The target is rubrerythrin from Nitrosopumilus sp., possibly a single domain of it.

Target sequence: MSESSPLNNNEYNILKALGIESEFLHDAIETYKRDAQNDNRNDLVQLWDKIKSDKQNHVSMLKDALKQMYKQA

Starting antibody Fv, numbered sequentially along each chain: VH: QVQLQESGPGLVKPSQTLSLSCTVSGGSYSPHRSLDSWIRQYPGKGLEWIGYIFLLEITNYNPSLKSRITISQHTSENQFSLKLNSVTVADTAVYYCARLTLSDTNRGAFDIWGQGTMVTVSS VL: QSVLTQPPSASGSPGQSVTISCTGTSSDVGRSDSVSWYQHHPGKAPKLIISEVSKRPSGVPDRFSGSKSGNTASLTVSGLQAEDEAEYYCSSLGRNYHRVFGGGTKLTVL

Structure prediction before any mutation:
């Protein structure tokens, strides 16, 4: 079967996913947490803290995958 | 609307380090979708990809140049840079900064280029 | 020593069509749909005219078209106009995710 697409798409897919995860961490999460704090919703503050932690782990995984794909120590 | 402009010295002596800067201006900057890139063109010859840098300092370099290249981001200044160590006359070229903007219709093409800056390596 | 092979020159008369080839290997052009074409008028910034083999960015005339078969990509310029006189470069994603370029084709409009 064809190998023509998977290699090329694999770099794009990881770059795109890393950009999306990092953008959420950088641009959105602090605003969402602040809005929850302003409404006295500590349950939502805890939600955003958990989501932040999970997305930080995703960023680390995606970063490591790119470094391995580029075979650069 | 985004524009790129190269800056740096036009003349460098052999064995020195070539240092270039690229200033990003116009429109919204979106670092999460952009690869900051350097490409050069030899006199009367084709183009050569030097490398690019993505967020979190993730780099991909041309293997033939990798030992001599450092690409860096200076995001607070809307700039990124190229350093090429130990230059020789063979590094004489027009140097372009360029952007690869990731999208559903662009997975690997350089959609925005600077005007280029000529660098001559000569005694 | 460009990785991708293009003819050094091509020519056509106004109104005609010209096709420029870009030949690589199964490790680049033949393996990836990340093939692009750039138009370069001397003294100006290069301009992206085709991405992903056949897609035109906004503002690029539809007389520019791209295709690929096996290890060879092609740029076709139909209805040639004087402003199409320029250098044309192909590029592809290569092995280990580096980018490779062709040596360029100087297109002359007669």
């Amino acid at each position: 079967m064809s190998e023509s697409s998977p290699l090329n798409n694999n770099e794009y897919n990881i770059l795109k996913a890393l950009g999306i995860e990092s953008e959420f961490l950088h641009d959105a999460i602090e605003t969402y947490k602040r809005d929850a704090q302003n409404d006295n919703r500590n349950d939502l503050v805890q939600l955003w803290d958990k989501i932040k932690s999970d997305k930080q782990n995703h960023v680390s995984m995606l970063k490591d995958a790119l470094k391995q794909m580029y075979k650069q120590a | 609307q985004v524009q790129l402009q190269e800056s740096g010295p036009g003349l460098v002596k052999p064995s020195q380090t070539l240092s270039l800067s690229c200033t990003v201006s116009g429109g919204s900057y979106s670092p999460h979708r952009s690869l900051d890139s350097w490409i050069r063109q030899y006199p009367g010859k084709g183009l050569e990809w030097i490398g690019y840098i993505f967020l979190l300092e993730i780099t991909n370099y041309n293997p033939s140049l990798k030992s001599r290249i450092t690409i860096s981001q200076h995001t607070s200044e809307n700039q990124f840079s190229l350093k090429l160590n130990s230059v020789t006359v063979a590094d004489t070229a027009v140097y372009y900064c360029a952007r690869l903007t990731l999208s559903d219709t662009n997975r690997g093409a350089f959609d925005i280029w600077g005007q280029g800056t000529m660098v001559t390596v000569s005694s | 020593q460009s990785v991708l092979t293009q003819p050094p020159s091509a020519s056509g008369s106004p109104g005609q069509s010209v096709t420029i080839s870009c030949t690589g290997t199964s490790s680049d052009v033949g393996r990836s749909d990340s093939v692009s074409w750039y138009q370069h008028h001397p003294g100006k910034a290069p301009k992206l005219i085709i991405s992903e083999v056949s897609k035109r960015p906004s503002g690029v005339p539809d007389r520019f078209s791209g295709s690929k078969s096996g290890n060879t990509a092609s740029l076709t310029v139909s209805g040639l106009q004087a402003e199409d006189e320029a250098e044309y470069y192909c590029s592809s994603l290569g092995r280990n995710y580096h980018r490779v370029f062709g040596g360029g084709t100087k297109l002359t409009v007669l």

The structures are computed, and every verdict on binding comes from those models, with nothing measured.

What happens when a histidine in CDR-H1 becomes tyrosine, in heavy-chain H32Y?

Result: Predicted affinity rises. The histidine lies against the target's Gly19, Ser22, Glu23 and His26. Tyrosine keeps all of these contacts and adds a hydrogen bond to His26. The likely advantage is reach: a longer aromatic side chain covers the same stretch of helix while offering a hydroxyl to polar neighbors. This variant becomes the best design so far.

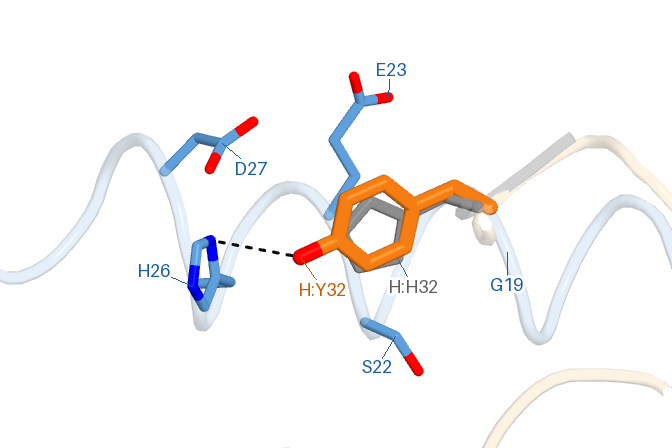
Heavy-chain H32Y near the target's Gly19, Ser22, Glu23, His26 and Asp27, with the old side chain gray, the new one orange and target residues blue. In every panel, a dashed line is a polar contact in that particular model; some don't hold up in repeat predictions, and the text doesn't count them.

How does the design respond to two conservative mutations, heavy-chain R33K + light-chain S34T?

Result: The variant underperforms in silico and is set aside. Lysine preserves the arginine's salt bridge with the target's Glu23. In CDR-L1, the serine rests on the target's Asn8, whereas threonine only grazes Asn9. Two hydrogen bonds appear elsewhere, but heavy-chain Ile58 loses the target's Tyr70. Either mutation could be responsible.

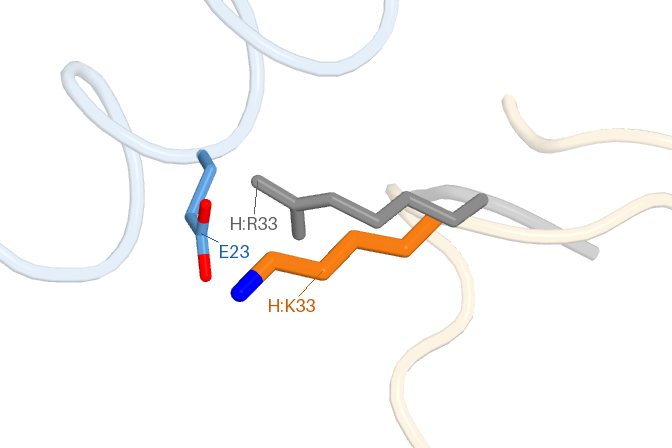
Heavy-chain R33K beside the target's Glu23.

What if two tyrosines give way to smaller residues, in heavy-chain Y52H + light-chain Y97T?

Result: The predicted effect is positive, and both mutations are carried forward. In CDR-H2, position 52 trades a hydrogen bond to the target's Glu11 for one to Tyr70. In CDR-L3, threonine gives up the target's Leu7 but still touches Glu11, Met69 and Tyr70, while neighboring light-chain His98 gains the target's Ala73. Smaller residues may let these loops settle around the end of the target's last helix, though the credit cannot be divided.

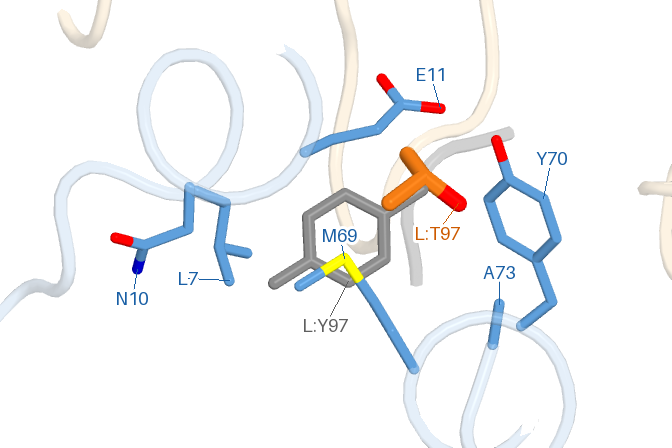
Light-chain Y97T with the target's Leu7, Asn10, Glu11, Met69, Tyr70 and Ala73.

What comes of changing two hydrophobic residues in CDR-H2, with heavy-chain F54L + I58N?

Result: Predicted affinity falls sharply, and the pair is rejected. Beforehand, Phe54 covers the target's Leu15 and Leu18, and Ile58 lies across its Lys63, Leu66, Lys67 and Tyr70. The variant cannot be placed reliably on the target, so its contacts are unknown. Shrinking one side chain and making the other polar plausibly weakens a hydrophobic anchor spanning two helices.

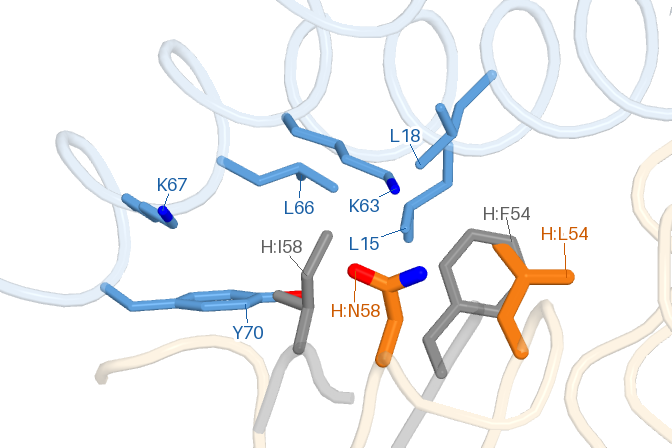
Heavy-chain F54L + I58N with the target's Leu15, Leu18, Lys63, Leu66, Lys67 and Tyr70.

Does it matter if CDR-L1 loses a negative charge through light-chain D33N?

Result: Predicted affinity is essentially unchanged, so the mutation is not kept. The aspartate has no consistent partner, and the asparagine comes to rest against the target's Leu7. That contact, made without any new hydrogen bond, seems to be worth little.

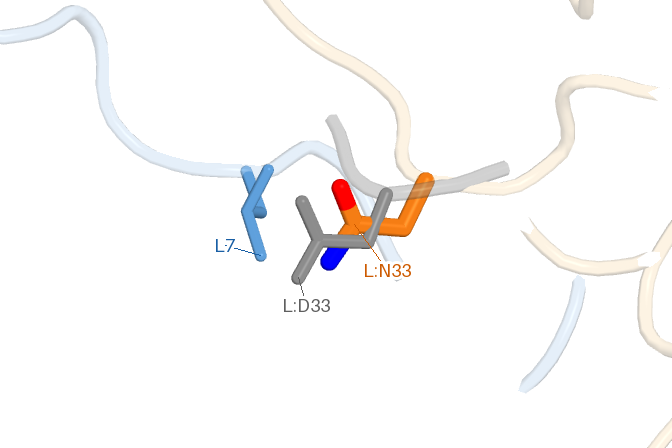
Light-chain D33N beside the target's Leu7.

How does a ring fare in place of an amide in CDR-H2, with heavy-chain N60H?

Result: It scores far below the best design so far and is discarded. Both residues touch the target's Tyr70, but the surroundings change. Light-chain Thr97 loses the target's Tyr70, light-chain His98 loses its Ala73, and heavy-chain Arg107 switches its hydrogen bond from the target's Asn9 to Asn13. Histidine may fit this junction less well than asparagine, disturbing the adjacent light-chain loop.

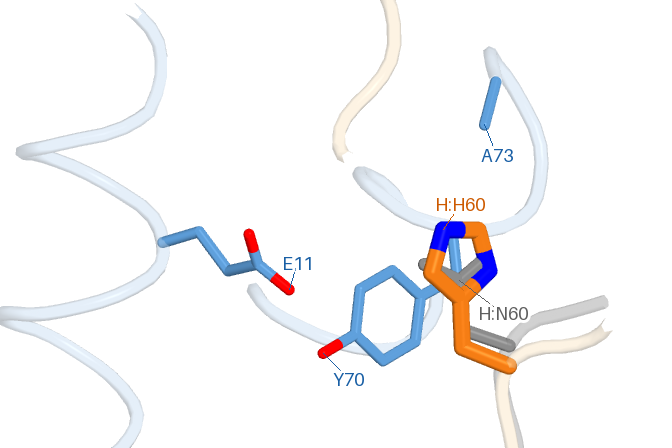
Heavy-chain N60H with the target's Glu11, Tyr70 and Ala73.

What follows when one chain gains an arginine and the other loses one, in heavy-chain T59R + light-chain R99P?

Result: The predicted effect is strongly negative, and neither mutation stays. Heavy-chain Thr59 only brushes the target's Tyr70, and its replacement finds no lasting partner. Light-chain Arg99 in CDR-L3 forms a salt bridge with the target's Glu11, which proline cannot make. Light-chain Thr97 picks up a hydrogen bond to that glutamate, but the antibody shifts and loses heavy-chain contacts with the target's Leu15, Lys63 and Tyr70. The missing salt bridge is a plausible cause, although it is not tested alone.

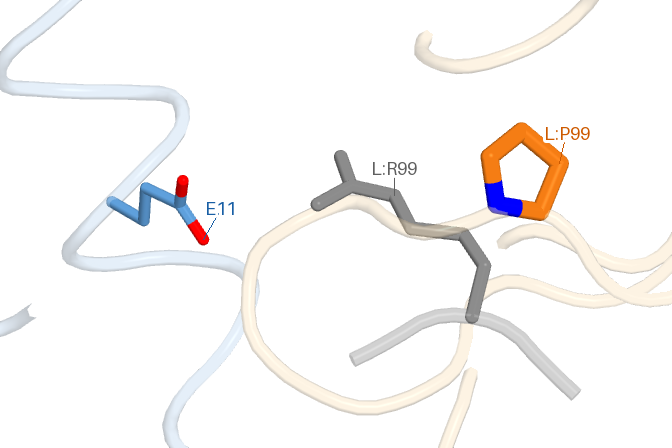
Light-chain R99P beside the target's Glu11.

What does a larger, aromatic side chain do in CDR-H2, with heavy-chain L56Y?

Result: This variant outperforms in silico and takes over as the best design so far. Leucine touches only the target's Lys63. Tyrosine reaches Leu18, Ser22 and Val59 as well, and hydrogen-bonds to Ser22 and His26. Heavy-chain Tyr32 also gains a hydrogen bond to the target's Asp27. The site appears to suit both parts of tyrosine, with nonpolar surface for the ring and polar partners for the hydroxyl.

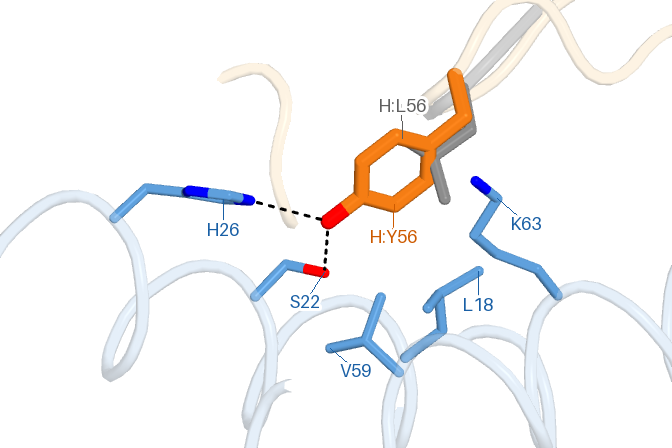
Heavy-chain L56Y among the target's Leu18, Ser22, His26, Val59 and Lys63.

And what does an aromatic ring do in CDR-L3, with light-chain T97F?

Result: The variant scores level with the best design so far, so threonine stays. Phenylalanine touches the same target residues, Glu11, Met69 and Tyr70. This position seems to accept quite different sizes, and the extra bulk reaches no new partner.

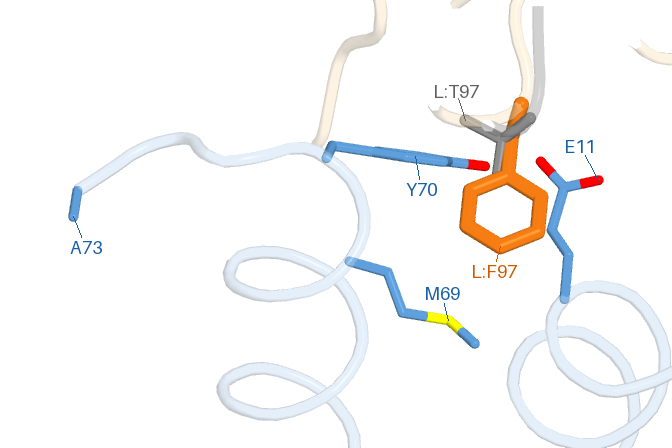
Light-chain T97F with the target's Glu11, Met69, Tyr70 and Ala73.

What happens if a ring in CDR-H2 becomes a short, branched side chain, in heavy-chain F54V?

Result: Predicted affinity falls, and phenylalanine is retained. Valine still touches the target's Leu15 but no longer reaches Leu18. Despite a couple of gains elsewhere, heavy-chain Leu35 and Leu55 also lose their contacts with those two target leucines. The large ring probably holds this hydrophobic cluster together, which agrees with the earlier variant containing heavy-chain F54L.

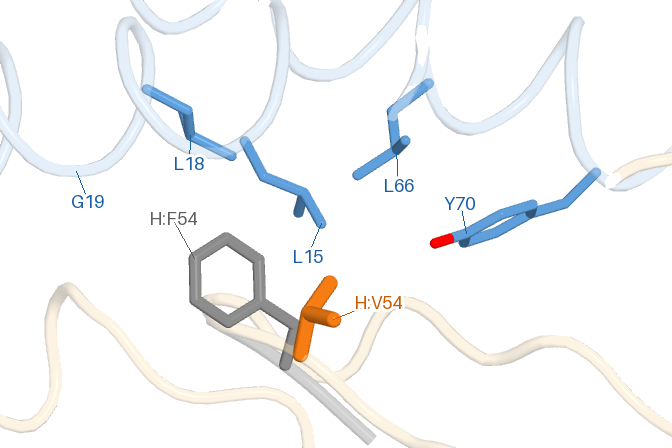
Heavy-chain F54V with the target's Leu15, Leu18, Gly19, Leu66 and Tyr70.

How does a long, positively charged side chain behave in CDR-H2, with heavy-chain Y56R?

Result: It underperforms badly in silico and is dropped. Arginine makes no stable contact, so the tyrosine's packing and its hydrogen bonds to the target's Ser22 and His26 disappear. Heavy-chain Tyr32 also lets go of the target's Asp27. A new salt bridge from heavy-chain Glu57 to the target's Lys63 does not make up the difference. A flexible cation is presumably ill suited to a partly nonpolar site beside a lysine.

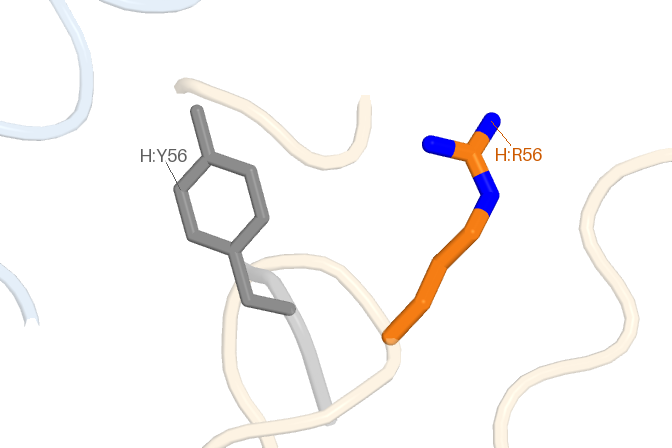
Heavy-chain Y56R, with the old binder laid onto the new pose and no target residue close enough to be drawn.

What happens when CDR-L1 and CDR-L3 change together, in light-chain D33N + L93V?

Result: Predicted affinity rises, and both mutations join the best design so far. The aspartate, which by now touches the target's Leu7, becomes an asparagine that rests on Pro6 and hydrogen-bonds to Asn8 and Asn9. Light-chain Arg31 and Ser32 add hydrogen bonds to the target's Ser5, Leu7 and Asn8. Position 93 only skims the target's Asn8 and Glu11, before and after. Since D33N alone was neutral, the smaller valine may give CDR-L1 room to form this network. However, L93V is never tested alone, and the earlier design also lacked heavy-chain Tyr56.

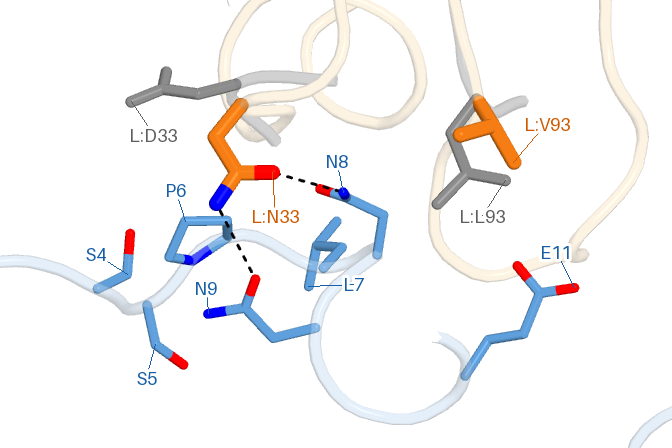
Light-chain D33N + L93V with the target's Ser4 through Asn9 and Glu11.

What is the effect of lengthening an acidic side chain in CDR-H3, with heavy-chain D104E?

Result: The predicted effect is neutral, and aspartate remains. Both acids form a salt bridge with the target's Lys16, whose flexible side chain can probably adjust to either length.

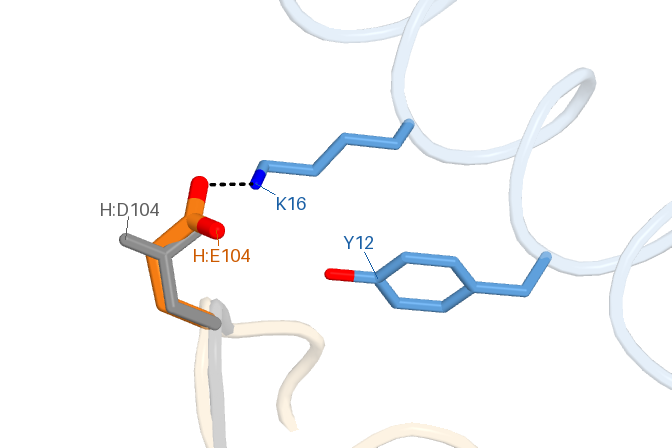
Heavy-chain D104E with the target's Tyr12 and Lys16.

How do a lysine in CDR-L1 and a proline in CDR-L3 fare, in light-chain R31K + G94P?

Result: Predicted affinity holds about steady, and the pair is not adopted. Lysine loses the arginine's hydrogen bonds to the target's Ser4 and Ser5, but keeps the packing and backbone-to-backbone hydrogen bond with Leu7. Position 94 has only glancing contact either way. Light-chain Ser32 and Ser34 lose their bonds to the target's Asn8, so some of these peripheral hydrogen bonds appear dispensable.

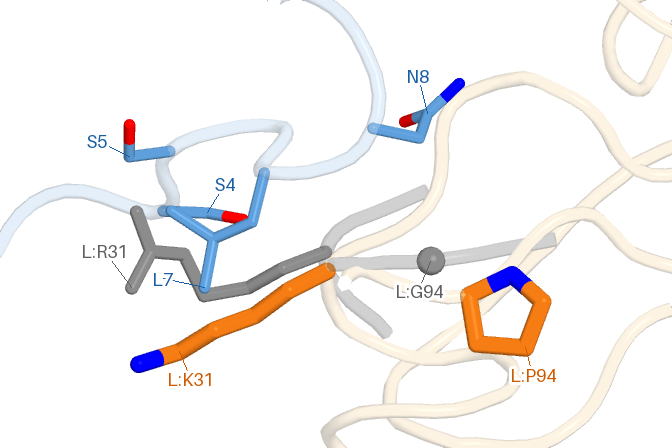
Light-chain R31K + G94P with the target's Ser4, Ser5, Leu7 and Asn8.

What do two acids do near the target's lysines, in heavy-chain Y56E + I58D?

Result: The variant scores below the best design so far and is not kept. Asp58 forms a salt bridge with the target's Lys63, as does heavy-chain Glu57. Yet Asp58, while keeping the target's Leu66, loses Lys67 and Tyr70. Glu56 holds none of the tyrosine's contacts, and heavy-chain Tyr32 again loses the target's Asp27. Charge pairing seems a poor exchange for close packing on this surface.

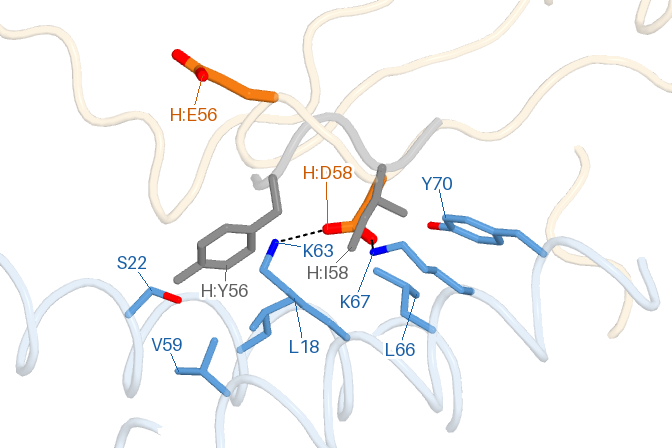
Heavy-chain Y56E + I58D with the target's Leu18, Ser22, Val59, Lys63, Leu66, Lys67 and Tyr70.

What comes of basic substitutions in CDR-H2 and CDR-H3, with heavy-chain N60R + R107K?

Result: Predicted affinity falls steeply, and both are rejected. Arg60 still touches the target's Tyr70 and adds a salt bridge to Glu11. Lys107 stays against the target's Tyr12 but loses the hydrogen bond to Asn9. Light-chain Arg31 leaves the target's Ser5 and Leu7 for Glu3. The loss echoes heavy-chain N60H and may again reflect a poor fit at position 60, though R107K could contribute.

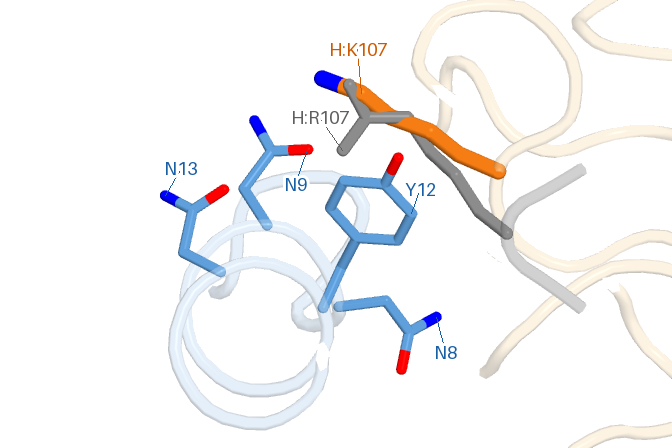
Heavy-chain R107K with the target's Asn8, Asn9, Tyr12 and Asn13.

What if an arginine in CDR-L1 becomes uncharged, in light-chain R31M?

Result: The two designs perform about equally in silico, so arginine stays. Like lysine, methionine loses the bonds to the target's Ser4 and Ser5 while preserving the packing and backbone hydrogen bond with Leu7. Positive charge seems unnecessary here.

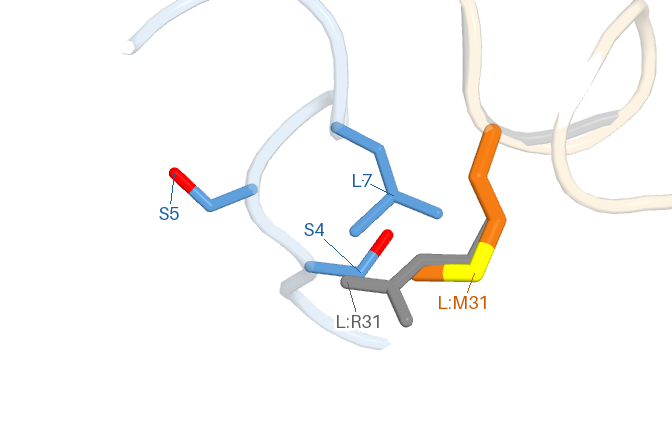
Light-chain R31M with the target's Ser4, Ser5 and Leu7.

What happens when a charge is reversed in CDR-H1 and a side chain shortened in CDR-H2, with heavy-chain R33D + N60S?

Result: The predicted effect is heavily negative, and the variant is discarded. Aspartate loses the salt bridge with the target's Glu23 and may repel that residue. Serine still touches the target's Tyr70, but the antibody shifts. Heavy-chain Leu55 loses the target's Leu18, while heavy-chain Ser103 and Arg107 lose its Tyr12. Either mutation, or both, could be behind the decline.

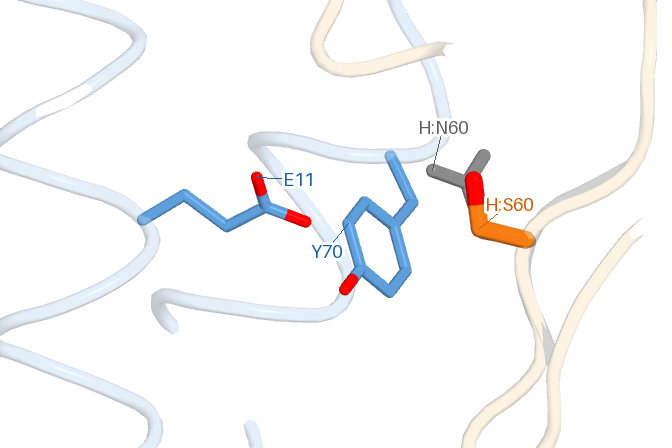
Heavy-chain N60S with the target's Glu11 and Tyr70.

The best design overall carries heavy-chain H32Y + Y52H + L56Y and light-chain D33N + L93V + Y97T. It scores far above the start in silico, with a confidently modelled interface.

Final sequence: VH: QVQLQESGPGLVKPSQTLSLSCTVSGGSYSPYRSLDSWIRQYPGKGLEWIGHIFLYEITNYNPSLKSRITISQHTSENQFSLKLNSVTVADTAVYYCARLTLSDTNRGAFDIWGQGTMVTVSS VL: QSVLTQPPSASGSPGQSVTISCTGTSSDVGRSNSVSWYQHHPGKAPKLIISEVSKRPSGVPDRFSGSKSGNTASLTVSGLQAEDEAEYYCSSVGRNTHRVFGGGTKLTVL

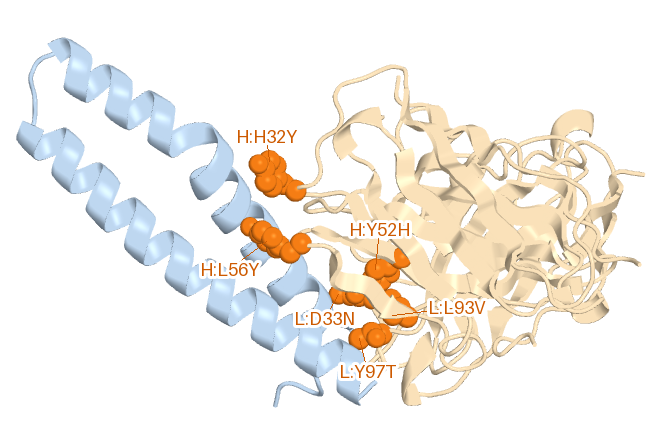
The final complex, with the target pale blue, the antibody pale orange and side chains that differ from the start as orange spheres.

So what does this target want from a binder? The predictions favor a well-filled hydrophobic center: heavy-chain Phe54, flanked by Leu35 and Leu55, over the target's Leu15 and Leu18, and heavy-chain Ile58 against its Leu66 and Tyr70. Tyrosines at heavy-chain 32 and 56 combine packing with hydrogen bonds around the target's Ser22, His26 and Asp27. Heavy-chain His52 and Asn60 meet the target's Tyr70, and every variant replacing that asparagine scores far lower.

Around this center, the favored design has complementary charges: heavy-chain Arg33 for the target's Glu23, light-chain Arg99 for its Glu11, and either acid at heavy-chain 104 for its Lys16. CDR-H3 covers the target's Tyr12, while light-chain Asn33, introduced together with Val93, hydrogen-bonds to its Asn8 and Asn9. Light-chain 31 and 97 tolerate varied side chains.

The models argue against shrinking heavy-chain 54, charging heavy-chain 56, making heavy-chain 58 polar or breaking the existing salt bridges, although the last two warnings rest on paired mutations. Where a new salt bridge comes at the expense of packing, they favor keeping the packing.